# Tuning an antibody against a winged helix DNA-binding protein

The target, a winged helix DNA-binding protein: MGQRDETTGFQRDILCVLCGLEDPKGMEIQSELEEYYGSDVLHARVYQNLDSLVERGLVEKGERDSRTNYYRITDAGREAIEDVVAWKRTYTEDLEADPV

The starting antibody Fv: VH: EVQLVESGGGLVQPGGSLRLSCAASGFSILINVMNWVRQAPGKGLEWVGEIYLSGYTITTHYAESVKGRFTISRDDSKNSLYLQMNSLKTEDTAVYYCARAKRHSGLKPGKTRGMNPWGQGTTVTVSS VL: DIVMTQTPLSLSVTPGQPASISCKSSQSLLDSDGDTYLNWVLQKPGQSPQRLIYEASIRSSGVPDRFSGSGSGTDFTLKISRVEAEDVGVYYCMQNLNLPTFGQGTKLEIK

Folding the sequences together gives this model.
Amino acid sequence: MGQRDETTGFQRDILCVLCGLEDPKGMEIQSELEEYYGSDVLHARVYQNLDSLVERGLVEKGERDSRTNYYRITDAGREAIEDVVAWKRTYTEDLEADPV
Amino acid sequence: EVQLVESGGGLVQPGGSLRLSCAASGFSILINVMNWVRQAPGKGLEWVGEIYLSGYTITTHYAESVKGRFTISRDDSKNSLYLQMNSLKTEDTAVYYCARAKRHSGLKPGKTRGMNPWGQGTTVTVSS
Amino acid sequence: DIVMTQTPLSLSVTPGQPASISCKSSQSLLDSDGDTYLNWVLQKPGQSPQRLIYEASIRSSGVPDRFSGSGSGTDFTLKISRVEAEDVGVYYCMQNLNLPTFGQGTKLEIK
């Protein structure tokens, strides 16, 4: 049985952001999601989902200093989001994305 | 595995032209800041220029020493970066590296956490 | 352009002893976003450069914890707590607050 449903859409968006950014702070991840959604995202929602992804081994949490953490996608997290993207591409292959 | 491979170096006379290529694998150059950095024989590192996407606009910046002579471009379909070098001078003799700089925020597309990884380099020699 | 000045330009260290490299910038590398745009890069003999430290103090993945960066504003230091033979090479500080510029490099040798 596949287990792709263990991540939410919001968690998959977090994983995508982490693929494109290097060692972002939680606030930087929040800002990226707010820009994408076009609306505010609750601080607690972002950090609760980051903690969930860390607990599941898809994201690692590091310390920048005594007050600030950074987040980094793990190899397992990269594989998980690559699998999701590949699966979605099998249905959307005819939707060509133009480079800007 | 993330890799960058430069090619196109060679011997050229002063005033000549040369085009360098950098093939990227294991990541997309589309959302990254891509850099050219050079190192003259026995000398330190010198940044040459950068290219990145800012919104819908391709943005480039160049070191003063090469501005007007060098042009950075990219081909997203080939995941490749290019450096067109015109009006070459003997002081352009160097090993040329390409390097990736990942963004720390999409809202500040030119801001990064330095360059990682670097390619192996390609050698350009400008002499009579 | 932001000028980066490294001292010393050459350093010879007995294996197992500490090493320290200074880097000074001509202006503050602290941005309004609260981040400091100072990096350390190592070029080992015959190899391409590799990033060691970014944001003054954060080690790149895979960099041993004997490497540490510190400093703020315009004054920065890279320390190696116990130099090993594999640490030989040229160390550069680099700023990317504006258009990137490098220090002159510090050559580390084992004596």

The target site includes helical residues L18 to G20, a loop from L21 to K25, and an acidic helix face bearing E28, S31, E32 and E35. Strand residues R64, Y70 and R72 and helical R78 complete it.

All structures and binding effects here are predicted, not measured. Numbering is sequential along each chain. Each variant is compared with the parent sequence, the best design so far, and its changes carry forward only where stated.

## 1. Heavy-chain 106

Problem: Does G to P at position 106 leave the target bound more firmly?

Solution: No, less firmly, by prediction. Neither design has a reliable pose, so contacts cannot explain why.

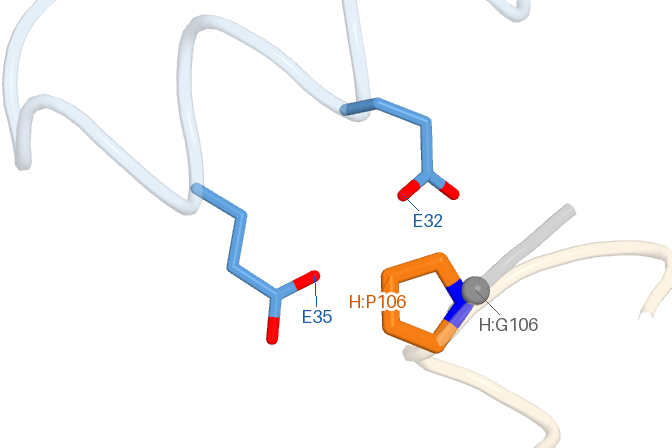
Heavy-chain G to P at position 106 near target E32 and E35 (old side chain gray, new orange, target blue). Each close-up shows one of several predicted models, with close polar atoms joined by dashes; the text goes by what most predictions agree on, which may be fewer bonds.

## 2. Heavy-chain 103 and 113

Problem: With R to Q at position 103 and R to H at position 113, does binding match, exceed or trail the parent's?

Solution: Predicted binding exceeds it, and both changes carry forward. A defined pose emerges: heavy-chain Q103 makes a backbone-to-backbone hydrogen bond with target E22, while heavy-chain H113 rests against E22 and bonds to its backbone.

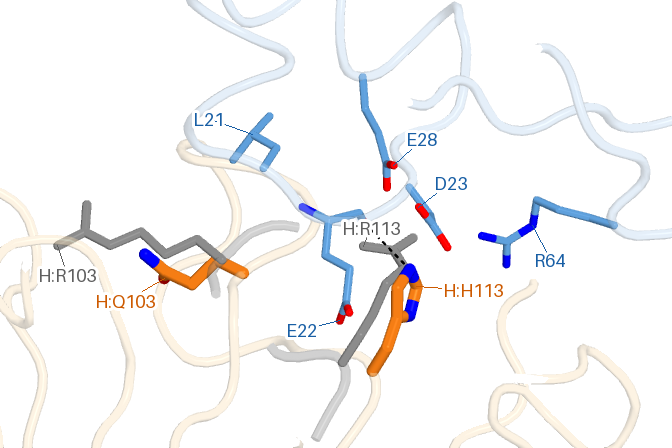
Both heavy-chain changes, at 103 and 113, near target E22 and D23.

## 3. Heavy-chain 102 and 106

Problem: Do K to R at position 102 and G to L at position 106 hurt binding?

Solution: No, they greatly help predicted binding, and both carry forward. Arginine keeps lysine's hydrogen bond to the target C19 backbone and adds one to L21's, as its branched tip allows. Leucine keeps glycine's backbone bond to target E32 and adds hydrophobic contact with L21. Heavy-chain S105 and L107 also gain contacts with target E32. Either change could drive the gain.

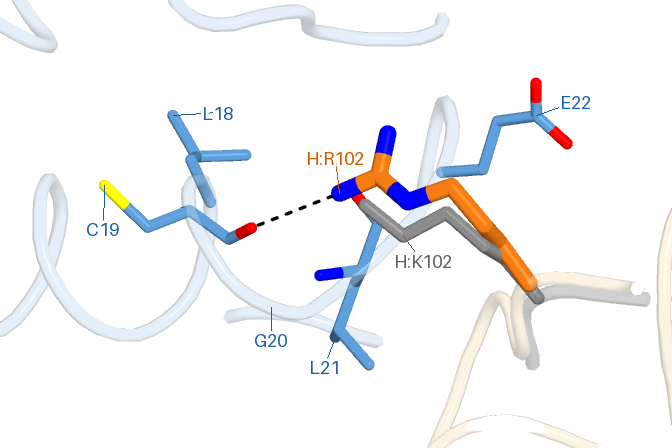
Heavy-chain K to R at position 102 beside target L18 to E22.

## 4. Heavy-chain 108, light-chain 54

Problem: Do heavy-chain K to S at position 108 and light-chain Y to R at position 54 weaken or strengthen the grip?

Solution: They sharply weaken the modelled grip. In the parent, lysine forms a salt bridge with target E28, and tyrosine lies against target D23 and hydrogen-bonds to it. Without them, no dependable pose remains.

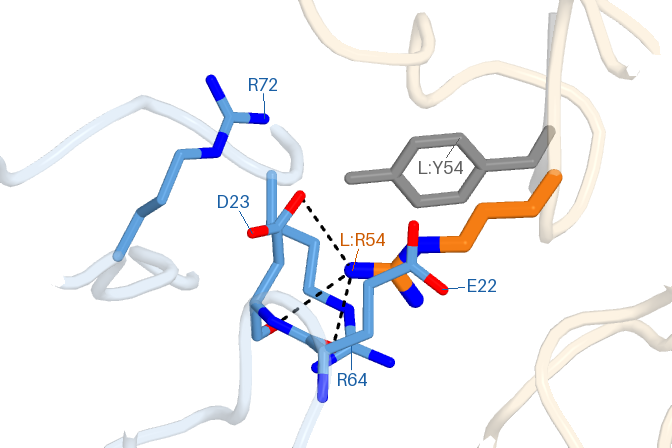
Light-chain Y to R at position 54 near target E22, D23, R64 and R72.

## 5. Heavy-chain 31 and 107

Problem: Do I to H at position 31 and L to N at position 107 make the antibody stick better?

Solution: No, predicted binding is much worse. Histidine loses isoleucine's contact with target G20. Asparagine trades leucine's packing along target S31, E32 and E35 for hydrogen bonds to S31, and the heavy-chain K108 salt bridge disappears. The new polar bonds apparently cannot repay these losses.

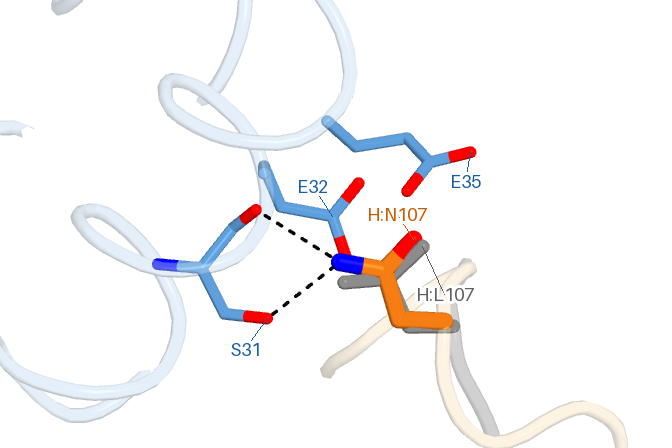
Heavy-chain L to N at position 107 beside target S31, E32 and E35.

## 6. Heavy-chain 107 and 113

Problem: What do L to A at position 107 and H to G at position 113 mean for engagement?

Solution: Much weaker engagement is predicted, with no trustworthy pose. Trimming both side chains probably removes support at two places, the target's acidic helix and E22.

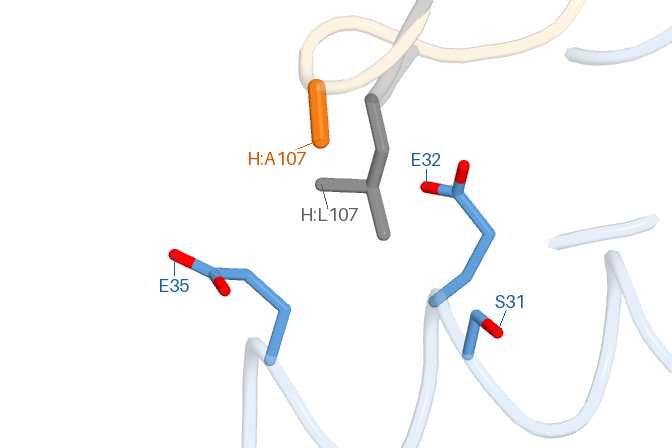
Heavy-chain L to A at position 107, overlaid on the parent's pose, with target S31, E32 and E35.

## 7. Heavy-chain 103

Problem: Does Q to R at position 103 hold the target more firmly?

Solution: Yes, by prediction, and this variant becomes the parent sequence. The backbone bond to target E22 persists, and heavy-chain H113 gains one to the target D23 backbone. Arginine's charge may suit this acidic neighborhood, although no salt bridge appears. This reversal suggests that H113 drives variant 2's gain.

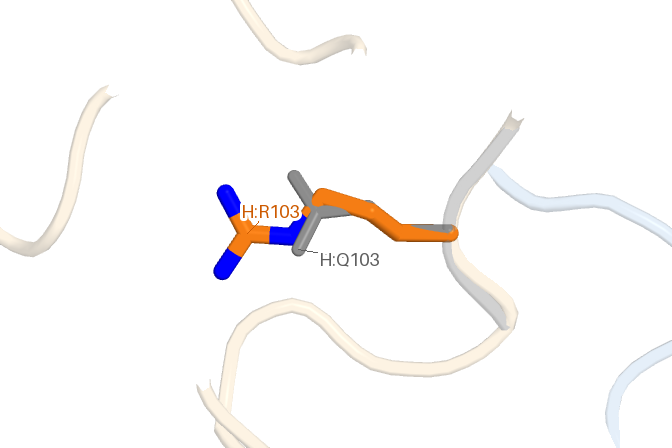
Heavy-chain Q to R at position 103, with no target residue close enough to draw.

## 8. Heavy-chain 105, light-chain 54

Problem: With heavy-chain S to G at position 105 and light-chain Y to V at position 54, does binding match, exceed or trail the parent's?

Solution: Computed binding falls far short, and the pose becomes uncertain. Serine touches target E28 and bonds to E32, while tyrosine bonds to target D23. Neither replacement has a hydroxyl to offer these acids.

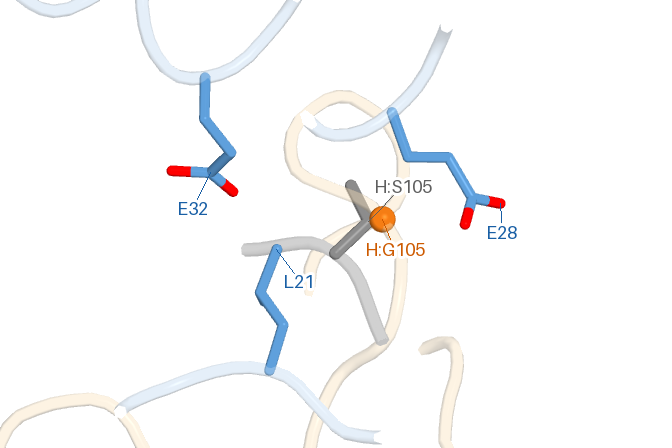
Heavy-chain S to G at position 105 near target L21, E28 and E32.

## 9. Heavy-chain 108

Problem: Does K to N at position 108 hurt binding?

Solution: Yes, predicted binding suffers. Lysine's salt bridge with target E28 gives way to a glancing contact. That charge pair seems to outweigh any repulsion from nearby target K25.

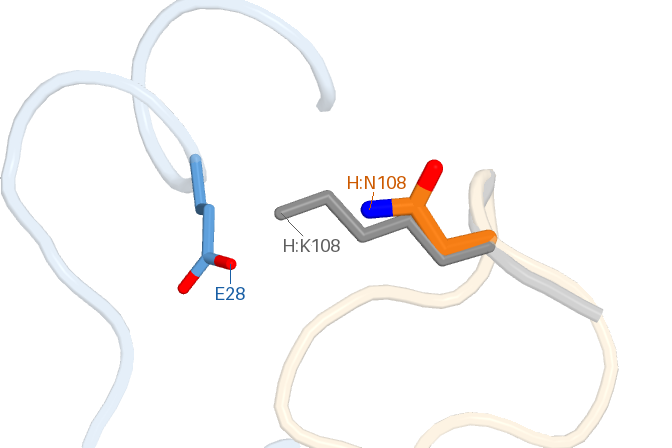
Heavy-chain K to N at position 108 beside target E28.

## 10. Light-chain 54 and 58

Problem: Do Y to N at position 54 and I to V at position 58 loosen or tighten the grip?

Solution: They greatly loosen the predicted grip. Asparagine loses tyrosine's hold on target D23 and only grazes E22. Valine loses isoleucine's packing against target R64 and Y70. Heavy-chain residues 103 to 105 also shed contacts, suggesting that light-chain bulk helps seat their loop, CDR-H3.

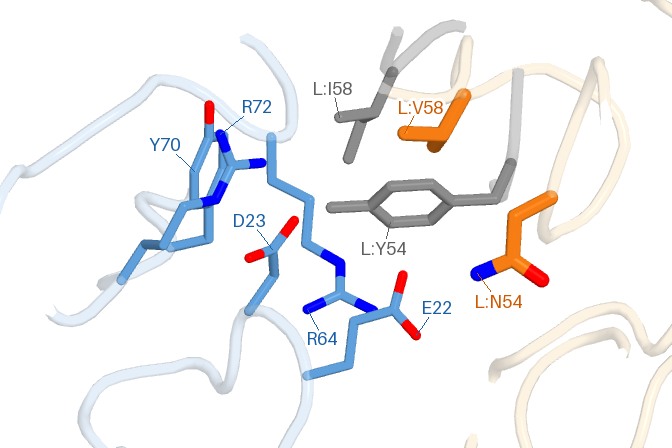
Both light-chain changes, at 54 and 58, near target D23, R64 and Y70.

## 11. Heavy-chain 104 and 106

Problem: Do H to I at position 104 and L to F at position 106 improve binding?

Solution: No, modelled binding worsens. Isoleucine cannot reproduce histidine's hydrogen bond to target E28. Phenylalanine keeps leucine's contacts and adds target G20, so the histidine loss is the likelier cause, though it is not tested alone.

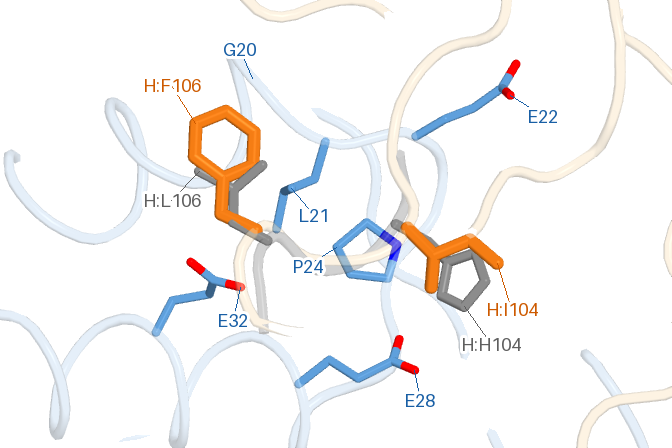
Both heavy-chain changes, at 104 and 106, near target G20, L21 and E28.

## 12. Heavy-chain 106 and 113

Problem: How do L to G at position 106 and H to S at position 113 affect engagement?

Solution: Far weaker engagement is expected, and no reliable pose forms. Glycine has no side chain to cover target L21, and serine may be too short for histidine's bonds to the target E22 and D23 backbone.

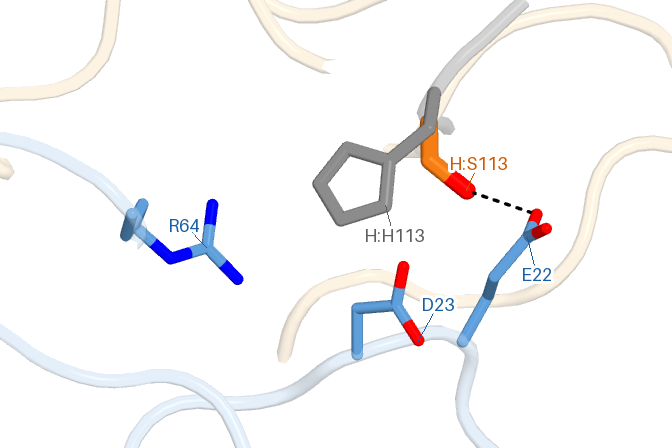
Heavy-chain H to S at position 113 near target E22, D23 and R64.

## 13. Heavy-chain 56

Problem: Does Y to N at position 56 leave the target bound more firmly?

Solution: No, about as firmly, by prediction, and the parent sequence stays. Neither residue makes lasting target contact from this CDR-H2 position.

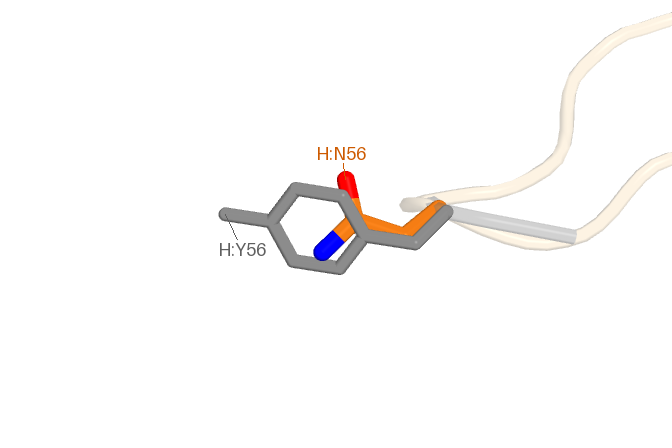
Heavy-chain Y to N at position 56, with no target residue close enough to draw.

## 14. Heavy-chain 106

Problem: With L to A at position 106, does binding match, exceed or trail the parent's?

Solution: Predicted binding trails badly. Alanine only brushes target L21 and E32, and heavy-chain S105 and L107 lose their hydrogen bonds to E32. Leucine's bulk against L21 appears to hold its neighbors in place.

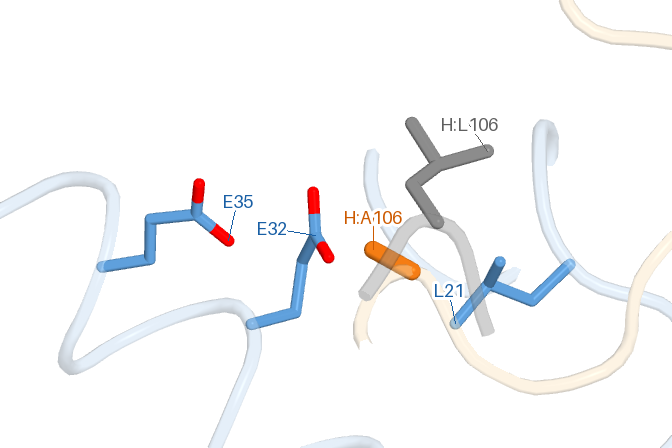
Heavy-chain L to A at position 106 near target L21, E32 and E35.

## 15. Heavy-chain 107, light-chain 33

Problem: Do heavy-chain L to H at position 107 and light-chain D to E at position 33 hurt binding?

Solution: Yes, computed binding drops steeply. Histidine still lies along the target helix, and glutamate keeps aspartate's backbone bond to target K25. Heavy-chain S105 loses its bond to target E32, but the contacts hardly explain so large a drop.

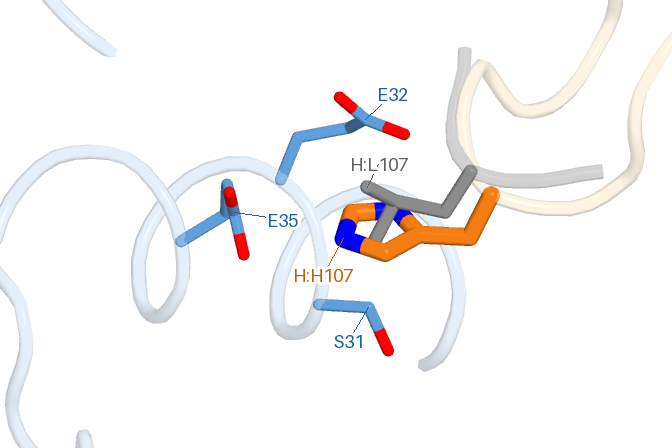
Heavy-chain L to H at position 107 beside target S31, E32 and E35.

## 16. Heavy-chain 102 and 113

Problem: Do R to K at position 102 and H to S at position 113 weaken or strengthen the grip?

Solution: They weaken the predicted grip. Lysine loses arginine's bond to the target L21 backbone. Serine bonds to target E22 but lacks histidine's bonds to the E22 and D23 backbone. Other contacts rearrange, apparently without compensating.

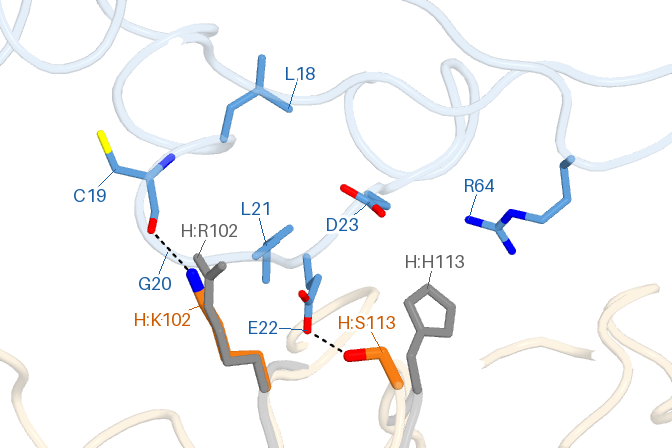
Both heavy-chain changes, at 102 and 113, near target L18 to D23.

## 17. Heavy-chain 102 and 108

Problem: Do R to K at position 102 and K to D at position 108 make the antibody stick better?

Solution: No, predicted binding is far worse. The bond to the target L21 backbone disappears again, and aspartate puts a negative charge beside target E28, probably turning attraction into repulsion.

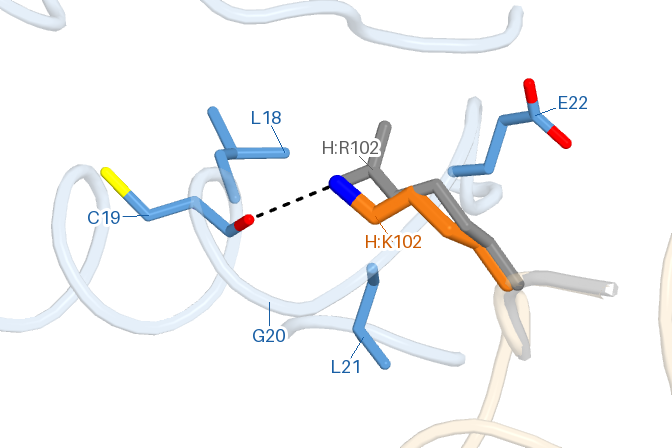
Heavy-chain R to K at position 102 beside target L18 to E22.

## What this target wants

The best design overall is variant 7: VH: EVQLVESGGGLVQPGGSLRLSCAASGFSILINVMNWVRQAPGKGLEWVGEIYLSGYTITTHYAESVKGRFTISRDDSKNSLYLQMNSLKTEDTAVYYCARARRHSLLKPGKTHGMNPWGQGTTVTVSS VL: DIVMTQTPLSLSVTPGQPASISCKSSQSLLDSDGDTYLNWVLQKPGQSPQRLIYEASIRSSGVPDRFSGSGSGTDFTLKISRVEAEDVGVYYCMQNLNLPTFGQGTKLEIK

It differs from the start by heavy-chain R102, L106 and H113, and is predicted to bind far better.

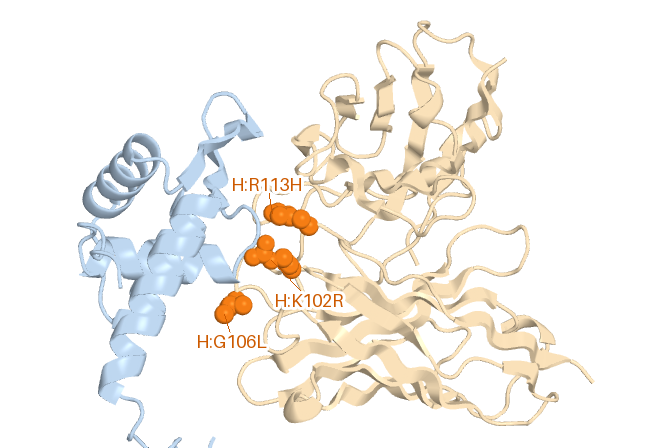
The whole complex, target pale blue and antibody pale orange, with side chains that differ from the start as orange spheres.

The predictions favor a CDR-H3 that holds both the target's loop and its acidic helix. Heavy-chain R102 and H113 hydrogen-bond to the loop's backbone. Heavy-chain L106 supplies hydrophobic bulk against target L21, and heavy-chain L107 lies along the helix. Target E28 and E32 suit the hydrogen-bond donors heavy-chain H104 and S105, and positive charge is favored at heavy-chain 103 and 108.

Light-chain Y54 offers a ring and hydroxyl to target D23, and light-chain I58 covers target R64 and Y70. Untested salt bridges join light-chain D35 to target K25 and R64, and light-chain R51 to target E22.

The predictions disfavor shrinking heavy-chain L106 or neutralizing heavy-chain R103 or K108, each tested alone. Paired changes also argue, less directly, against an acid at heavy-chain 108, small or polar residues at heavy-chain 107, and replacing heavy-chain H113 or light-chain Y54.